The target is a cupin domain-containing protein from Paraburkholderia, possibly a single domain of it: MQLLSMTPRIFKSPQPADFSAFSPVPQPVGQPVTQTRSTSESVPAPGMQVGIWEATPGVWHRQVTKREYSYFIEGHCFFTPYDGEPIEIKAGDSVFFPENSLGIWDIREVTRKAYLIMD

The starting binder is a nanobody: QVQLQESGGGLVQAGGSLRLSCAASGTILSLHANGWYRQAPGKEREFVATIDSGDNTSYADSVKGRFTISRDNAKNTVYLQMNSLKPEDTAVYYCAVIKLGEKLKMYWGQGTQVTVSS

Predicted starting complex, target first:
């Protein structure tokens, strides 16, 4: 395991060029098919992934099984756990996803979030 | 009011095949998305396959190429053809109807057990 850097890393507000290309989600439900893109951020913290993520309208199965903390910068969406009720999420909300929090994303408006995914 | 009844589960040896059926009443399957989900003991329920109202299909990576979802609209029934079964496919399989609207709503069947022996 490599030692962590002591220097803080700032992630400036992304420009369009800072994102990956949009790609379709792997497991959509119906139309339209959500497209996603993210910033590609390398952090010196094994087991952690951080970045800014953006999704277009559509419905699809969440693929992240790891714990996640996300702050929603813009947009409007719902997350429906398979064994629960829809959770409405608006800009300014934060969500913590425990390990194996699987369910369905329902993106109503172009949605942007800052995320931290942890082993 | 919405009722979903799965059938076709059972015990099968690795490499074998099963076909699950889910008959629906109280809703018209072809007007909504339909899906198969599974839950192994001690694990969370996970997505297996969906078919939407336009007949577009989607599969979990773990089952692509082995499982096929289909729908018979005249019988109001959705199927899951499972080929090349592996012990890790052992689970209770649930049929679901996914109604899109102001809020997404899922309707679930009672489940059917699939057991794949090595």
């Amino acid at each position: 395991m490599q030692l962590l850097s002591m220097t803080p890393r700032i992630f400036k507000s992304p420009q369009p060029a800072d994102f990956s290309a949009f790609s379709p989600v792997p497991q959509p439900v119906g139309q339209p098919v959500t497209q996603t893109r993210s910033t590609s951020e390398s952090v010196p913290a094994p087991g952690m992934q951080v970045g800014i993520w953006e999704a277009t309208p559509g419905v699809w199965h969440r693929q992240v099984t790891k714990r996640e903390y996300s702050y929603f910068i813009e947009g409007h969406c719902f997350f429906t756990p398979y064994d629960g009720e829809p959770i409405e999420i608006k800009a300014g909300d934060s969500v913590f996803f425990p390990e194996n929090s699987l369910g369905i994303w329902d993106i109503r408006e172009v949605t942007r979030k800052a995320y931290l995914i942890m082993d | 009011q919405v009722q979903l009844q799965e059938s076709g589960g059972g015990l099968v040896q690795a490499g074998g095949s099963l076909r699950l059926s889910c008959a629906a009443s109280g809703t018209i399957l072809s007007l909504h998305a339909n899906g198969w989900y599974r839950q192994a003991p001690g694990k969370e329920r996970e997505f297996v396959a969906t078919i939407d109202s336009g007949d577009n299909t989607s599969y979990a990576d773990s089952v692509k190429g082995r499982f096929t979802i289909s729908r018979d609209n005249a019988k109001n029934t959705v199927y899951l053809q499972m080929n090349s079964l592996k012990p890790e496919d052992t689970a209770v399989y649930y049929c679901a109807v996914i109604k899109l609207g102001e809020k997404l709503k899922m309707y679930w069947g009672q489940g059917t057990q699939v057991t794949v022996s090595s």

The site spans a target loop running from Gln27 to Val33, a strand surface carrying Val59, His61, Phe78, Thr80, Ile104 and Asp106, and the loop residues Tyr82 and Arg108. The nanobody meets the first loop largely with CDR2 and lays CDR3 across the strands, while its framework residues Tyr37 and Trp108 rest against the target's Tyr82. Numbering is sequential along each chain rather than by an antibody scheme. Every structure and binding effect here is computed, not measured.

The starting design is the first running best. With Ala33 to Met in CDR1, predicted binding weakens sharply. The alanine only grazes the target's Val29, whereas methionine presses against it, and the binder's Phe47 gains contact with the target's Tyr82. These added contacts don't explain the loss, though there may be too little room for a long side chain.

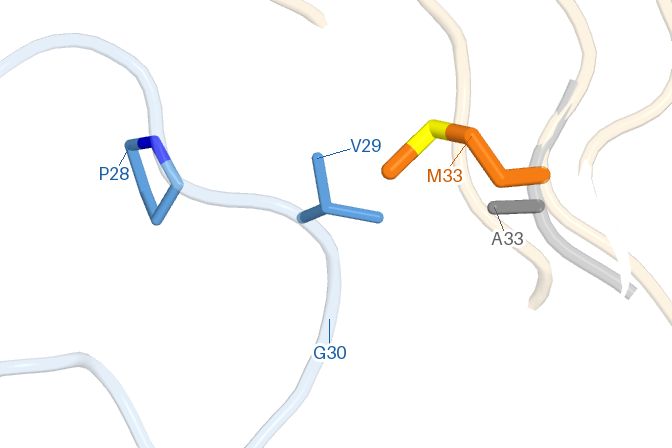
Ala33 to Met beside the target's Pro28, Val29 and Gly30, with the old side chain gray, the new one orange and target residues blue. In every panel, a dashed line is a polar contact in that particular model; the description keeps to bonds found in a majority of the models.

The Gly101 to Ser variant, in CDR3, is predicted to bind the target worse. The glycine backbone hydrogen-bonds to the target's Arg108, which serine hardly reaches. The binder's Lys103 also loses the target's Phe78, and its Leu104 loses the target's Thr80 and Ile104. Glycine may permit a backbone shape that seats this whole stretch.

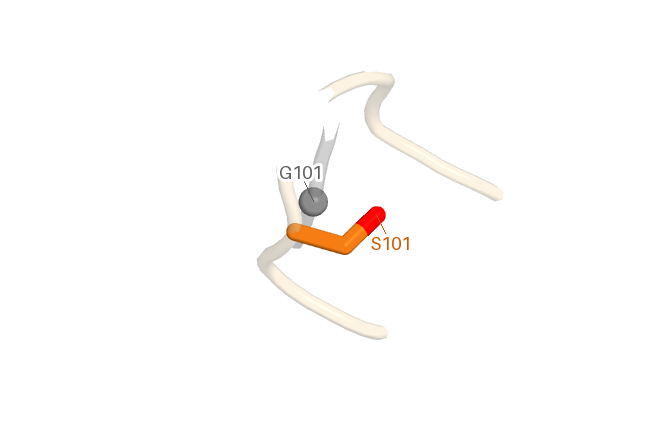
Gly101 to Ser, with no target residue near enough to be drawn.

The model estimates that Asp52 to Thr, in CDR2, leaves binding about the same. Threonine keeps the aspartate's contact with the target's Gly30 and adds Val29. Elsewhere, the binder's Phe47 picks up the target's Gln63 and Tyr82, and its Thr50 hydrogen-bonds to the target's His61, all without clear benefit. The acidic charge appears dispensable.

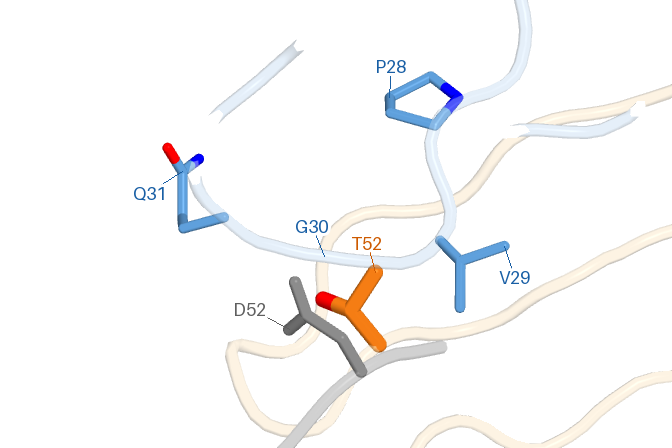
Asp52 to Thr alongside target residues Pro28 to Gln31.

A design carrying Leu104 to Glu, in CDR3, falls far below the running best in predicted binding. Leucine lies against the target's Thr80 and Ile104. Glutamate hydrogen-bonds to that threonine and still touches the isoleucine, but brings its negative charge up to the target's Asp106. Repulsion and the cost of stripping water from a carboxylate probably outweigh the new bond.

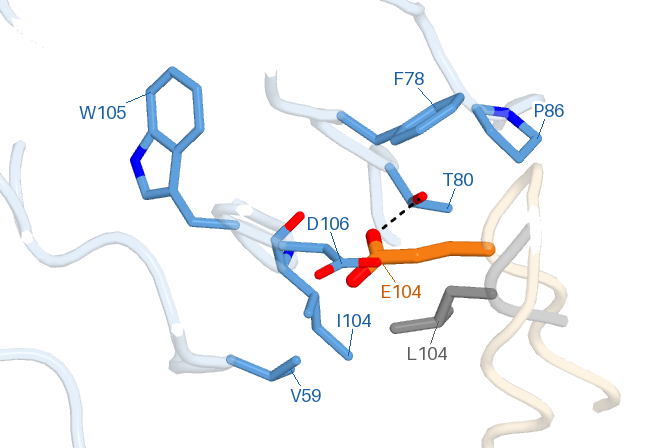
Leu104 to Glu among target residues including Thr80, Ile104 and Asp106.

With Leu100 to Val, also in CDR3, predicted binding holds steady. Both side chains rest on the target's Val59, so the shorter hydrophobic residue seems to do the same job. Leucine stays in the running best.

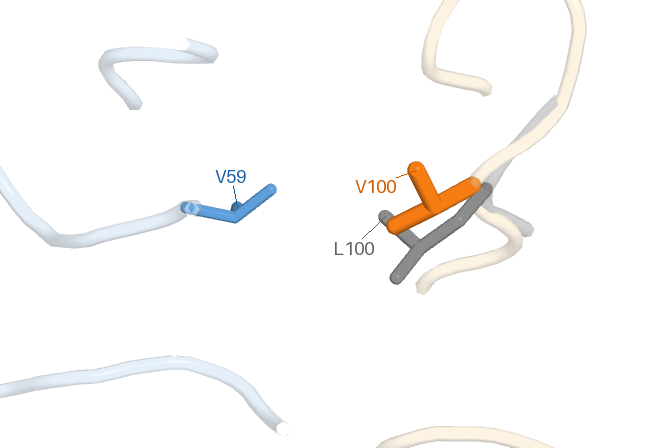
Leu100 to Val next to the target's Val59.

For Gly101 to Glu, the prediction is much weaker binding. Glycine has its backbone hydrogen bond to the target's Arg108, but the variant cannot be placed reliably, so its contacts are unknown. An acid near an arginine might look attractive, yet this and the serine result both suggest that the position does best without a side chain.

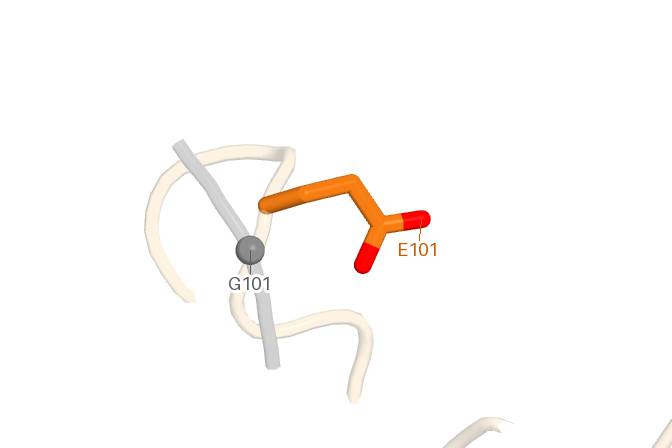
Gly101 to Glu, with no target residue within drawing range.

The calculation finds that Glu102 to Gln, one step along CDR3, does not appreciably change binding. Both residues hydrogen-bond to the target's Arg108 through their backbone, which presumably explains why the side-chain charge matters so little.

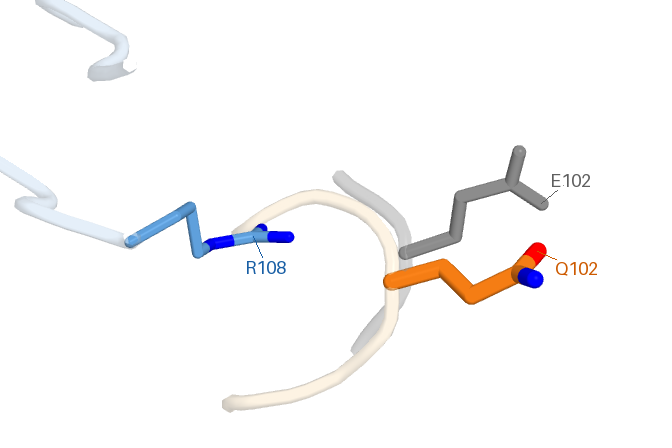
Glu102 to Gln near the target's Arg108.

Carrying Asn56 to Ser in CDR2, the binder roughly matches the running best in predicted binding. Asparagine just brushes the target's Gln31, and serine makes no lasting contact. There is apparently little to lose at this edge of the interface.

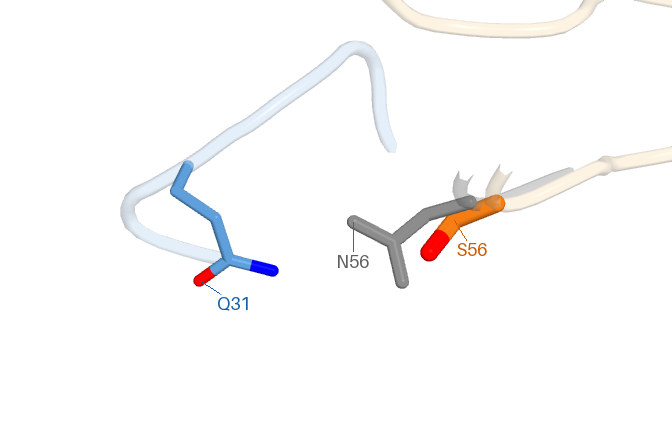
Asn56 to Ser near the target's Gln31.

With Met106 to Leu in CDR3, computed binding stays level. Leucine sits against the target's Tyr82 and Ile104 just as methionine does. That aromatic and aliphatic surface seems content with either nonpolar side chain.

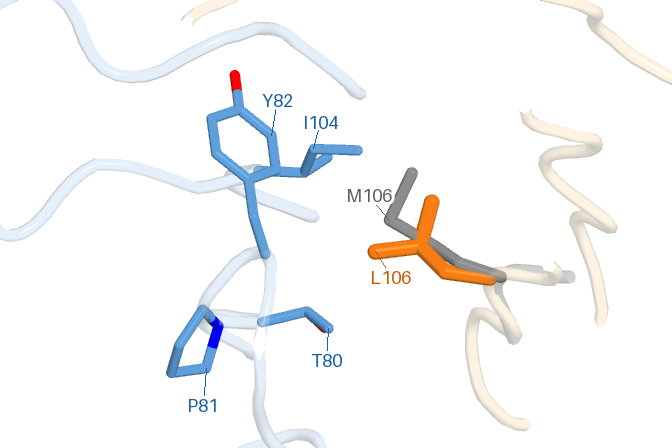
Met106 to Leu by the target's Thr80, Pro81, Tyr82 and Ile104.

The Ser58 to Asn variant, in CDR2, is expected to bind about as well as the running best. Serine touches the target's Gln27, while asparagine instead contacts Pro28 and hydrogen-bonds to its backbone. This looks like an even trade between modest contacts.

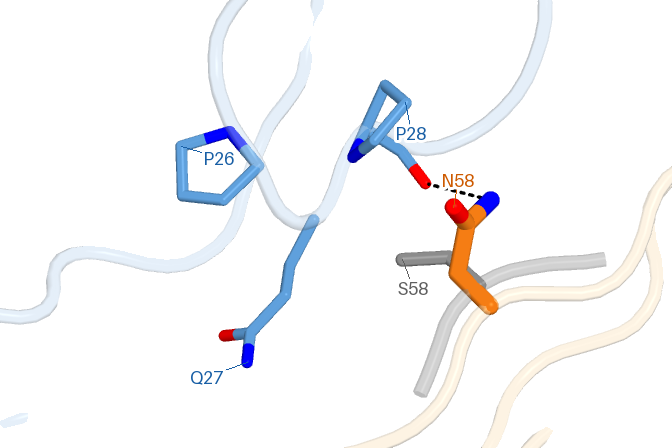
Ser58 to Asn beside the target's Pro26, Gln27 and Pro28.

The model estimates that Met106 to Asp greatly diminishes binding. Methionine covers the target's Tyr82 and Ile104, and with aspartate no dependable binding arrangement emerges. Since leucine is tolerated, the likely problem is putting a short, charged group where the target offers a hydrophobic patch.

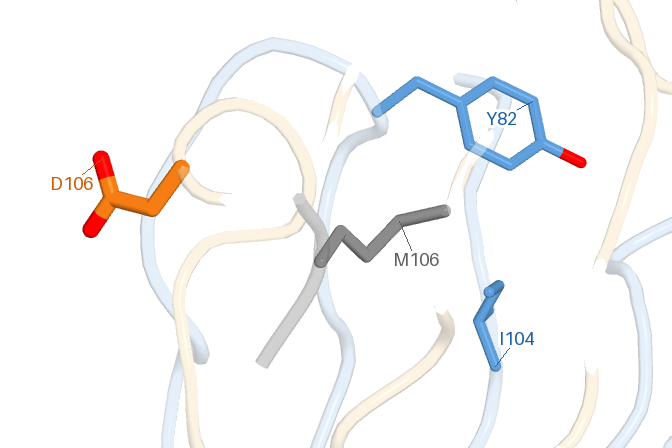
Met106 to Asp, laid onto the earlier design's pose, with the target's Tyr82 and Ile104.

A design with Thr50 to His, in CDR2, underperforms the running best in predicted binding. Threonine only skims the target's Pro28 and His61. Histidine hydrogen-bonds to the Pro28 backbone and to His61 and leans on Val29, while the binder's Ile98 gains the target's Ile104. The richer contacts don't account for the decline; the ring may simply crowd this spot.

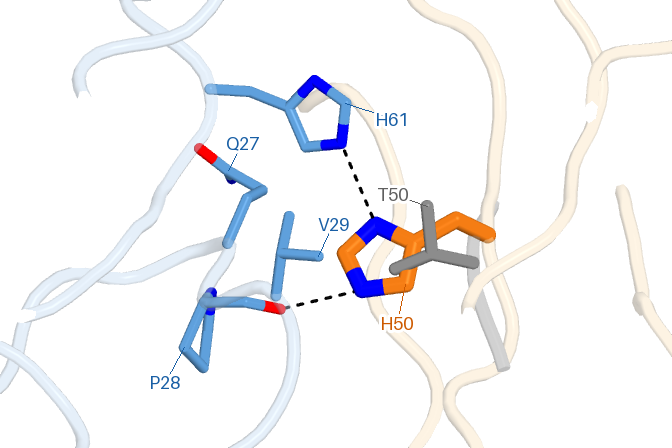
Thr50 to His among the target's Gln27, Pro28, Val29 and His61.

With Leu100 to Arg, predicted binding improves, and this design becomes the running best. Arginine keeps leucine's contact with the target's Val59 and extends to Asp106 and Arg108, forming a salt bridge with the aspartate and a backbone hydrogen bond with the arginine. Valine held only the Val59 contact and changed little, so the added reach and charge pairing probably supply the gain, despite the positive charge of Arg108 nearby.

Other contacts shift too. The binder's Ile98 gains the target's Ile104, and its Leu104 gains the target's Val59. In CDR2, Ser58 moves from the target's Gln27 to Pro28, and Tyr59 gives up its backbone hydrogen bond to Gln27.

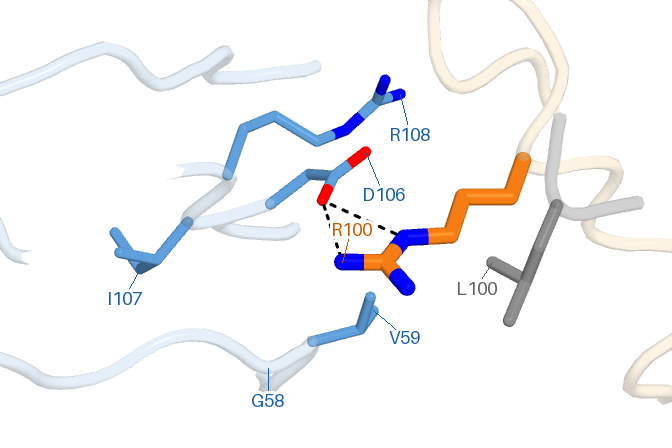
Leu100 to Arg with the target's Gly58, Val59, Asp106, Ile107 and Arg108.

Built on that Arg100 design, the Ser58 to Asp variant is predicted to bind about the same. Serine here touches the target's Pro28 and hydrogen-bonds to its backbone, whereas aspartate lies against Gln27. As with asparagine, one small polar contact seems as good as another.

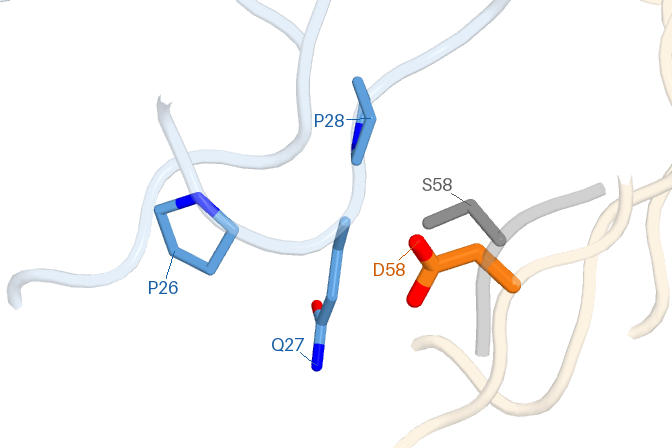
Ser58 to Asp beside the target's Pro26, Gln27 and Pro28.

The calculation has Thr50 to Phe weakening binding substantially. Threonine lightly touches the target's Pro28, Val29 and His61, while phenylalanine bears on Val29. The binder's Ser58 loses the target's Pro28, and its Arg100 loses close packing with the target's Asp106 and the backbone hydrogen bond to Arg108. Taken with histidine, this suggests that a ring is too bulky here, and phenylalanine may nudge the binder out of position.

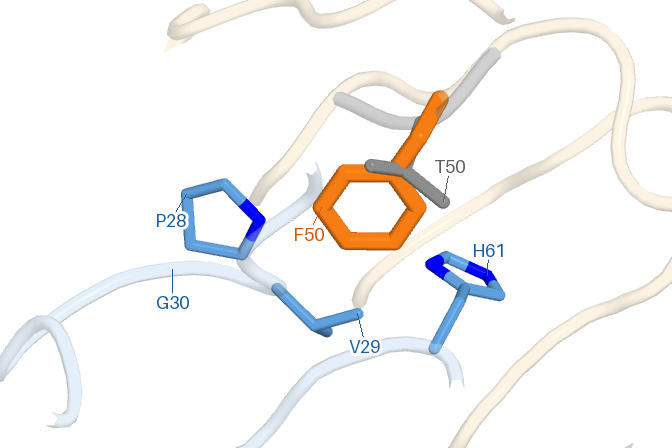
Thr50 to Phe among the target's Pro28, Val29, Gly30 and His61.

Carrying Ser58 to Tyr, the binder outperforms the running best in predicted binding and takes its place. Where serine engages only the target's Pro28, tyrosine lies along Pro28, Val29, Gly30 and Val33 and hydrogen-bonds to Gln31. A broad ring with a polar tip plausibly suits this loop, covering nonpolar surface that the small residues miss.

The binder's Thr50 also settles against the target's Val29 and hydrogen-bonds to its backbone. In the framework, Glu44 gains the target's Leu102, while Arg45 loses the target's Tyr82.

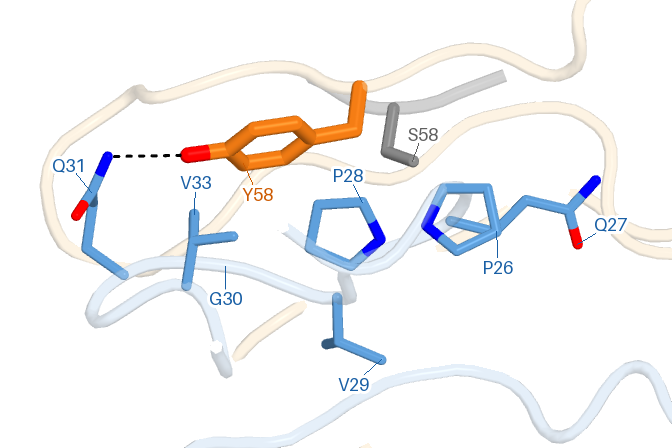
Ser58 to Tyr along target residues Pro26 to Gln31 and Val33.

With Tyr58 to Thr, made on the design holding Arg100 and Tyr58, predicted binding weakens. Threonine touches the target's Gln27 and hydrogen-bonds to the Pro28 backbone, but gives up the tyrosine's long contact with the loop. The binder's Thr50 loses its hold on the target's Val29, and its Glu44 loses the target's Leu102. This reversal supports the idea that the ring's coverage matters, and tyrosine is kept.

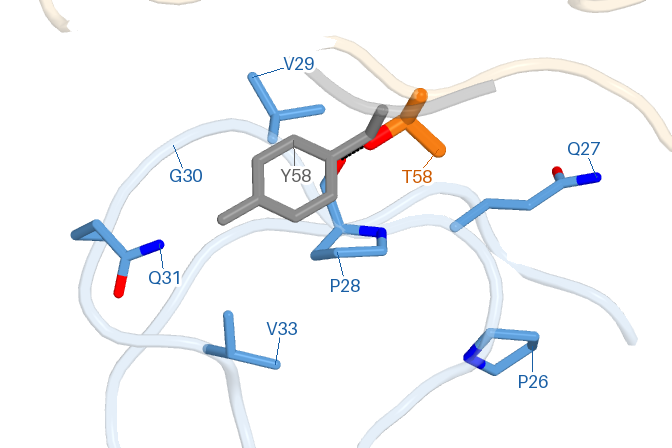
Tyr58 to Thr along target residues Pro26 to Gln31 and Val33.

The best design overall carries Leu100 to Arg and Ser58 to Tyr. It is predicted to bind far better than the start, with a confidently modelled interface.

Its sequence is: QVQLQESGGGLVQAGGSLRLSCAASGTILSLHANGWYRQAPGKEREFVATIDSGDNTYYADSVKGRFTISRDNAKNTVYLQMNSLKPEDTAVYYCAVIKRGEKLKMYWGQGTQVTVSS

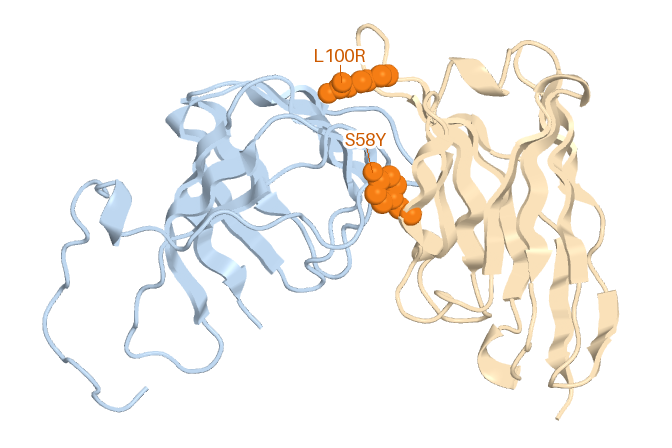
The final complex, with the target pale blue, the binder pale orange and the side chains that differ from the start as orange spheres.

For this target, the predictions favor a hydrophobic core with a well-placed anchor on either side. The core is the binder's Leu104 and a methionine or leucine at 106, lying over the target's Thr80, Tyr82 and Ile104. Framework residues Tyr37, Phe47 and Trp108 add contacts around the target's His61 and Tyr82, though their importance is untested. One anchor is arginine at binder position 100, long enough to cross the target's Val59 and pair with Asp106. The other is tyrosine at binder position 58, spread along the target's loop from Pro28 to Val33.

The predictions also favor glycine at binder position 101, where the backbone meets the target's Arg108, and small residues at 33 and 50 near the target's Val29. Binder positions 52, 56 and 102 tolerate the modest changes tried. The things to avoid are acids at binder positions 104 and 106, a side chain at 101, and bulk at 33 or 50, even when it brings extra contacts.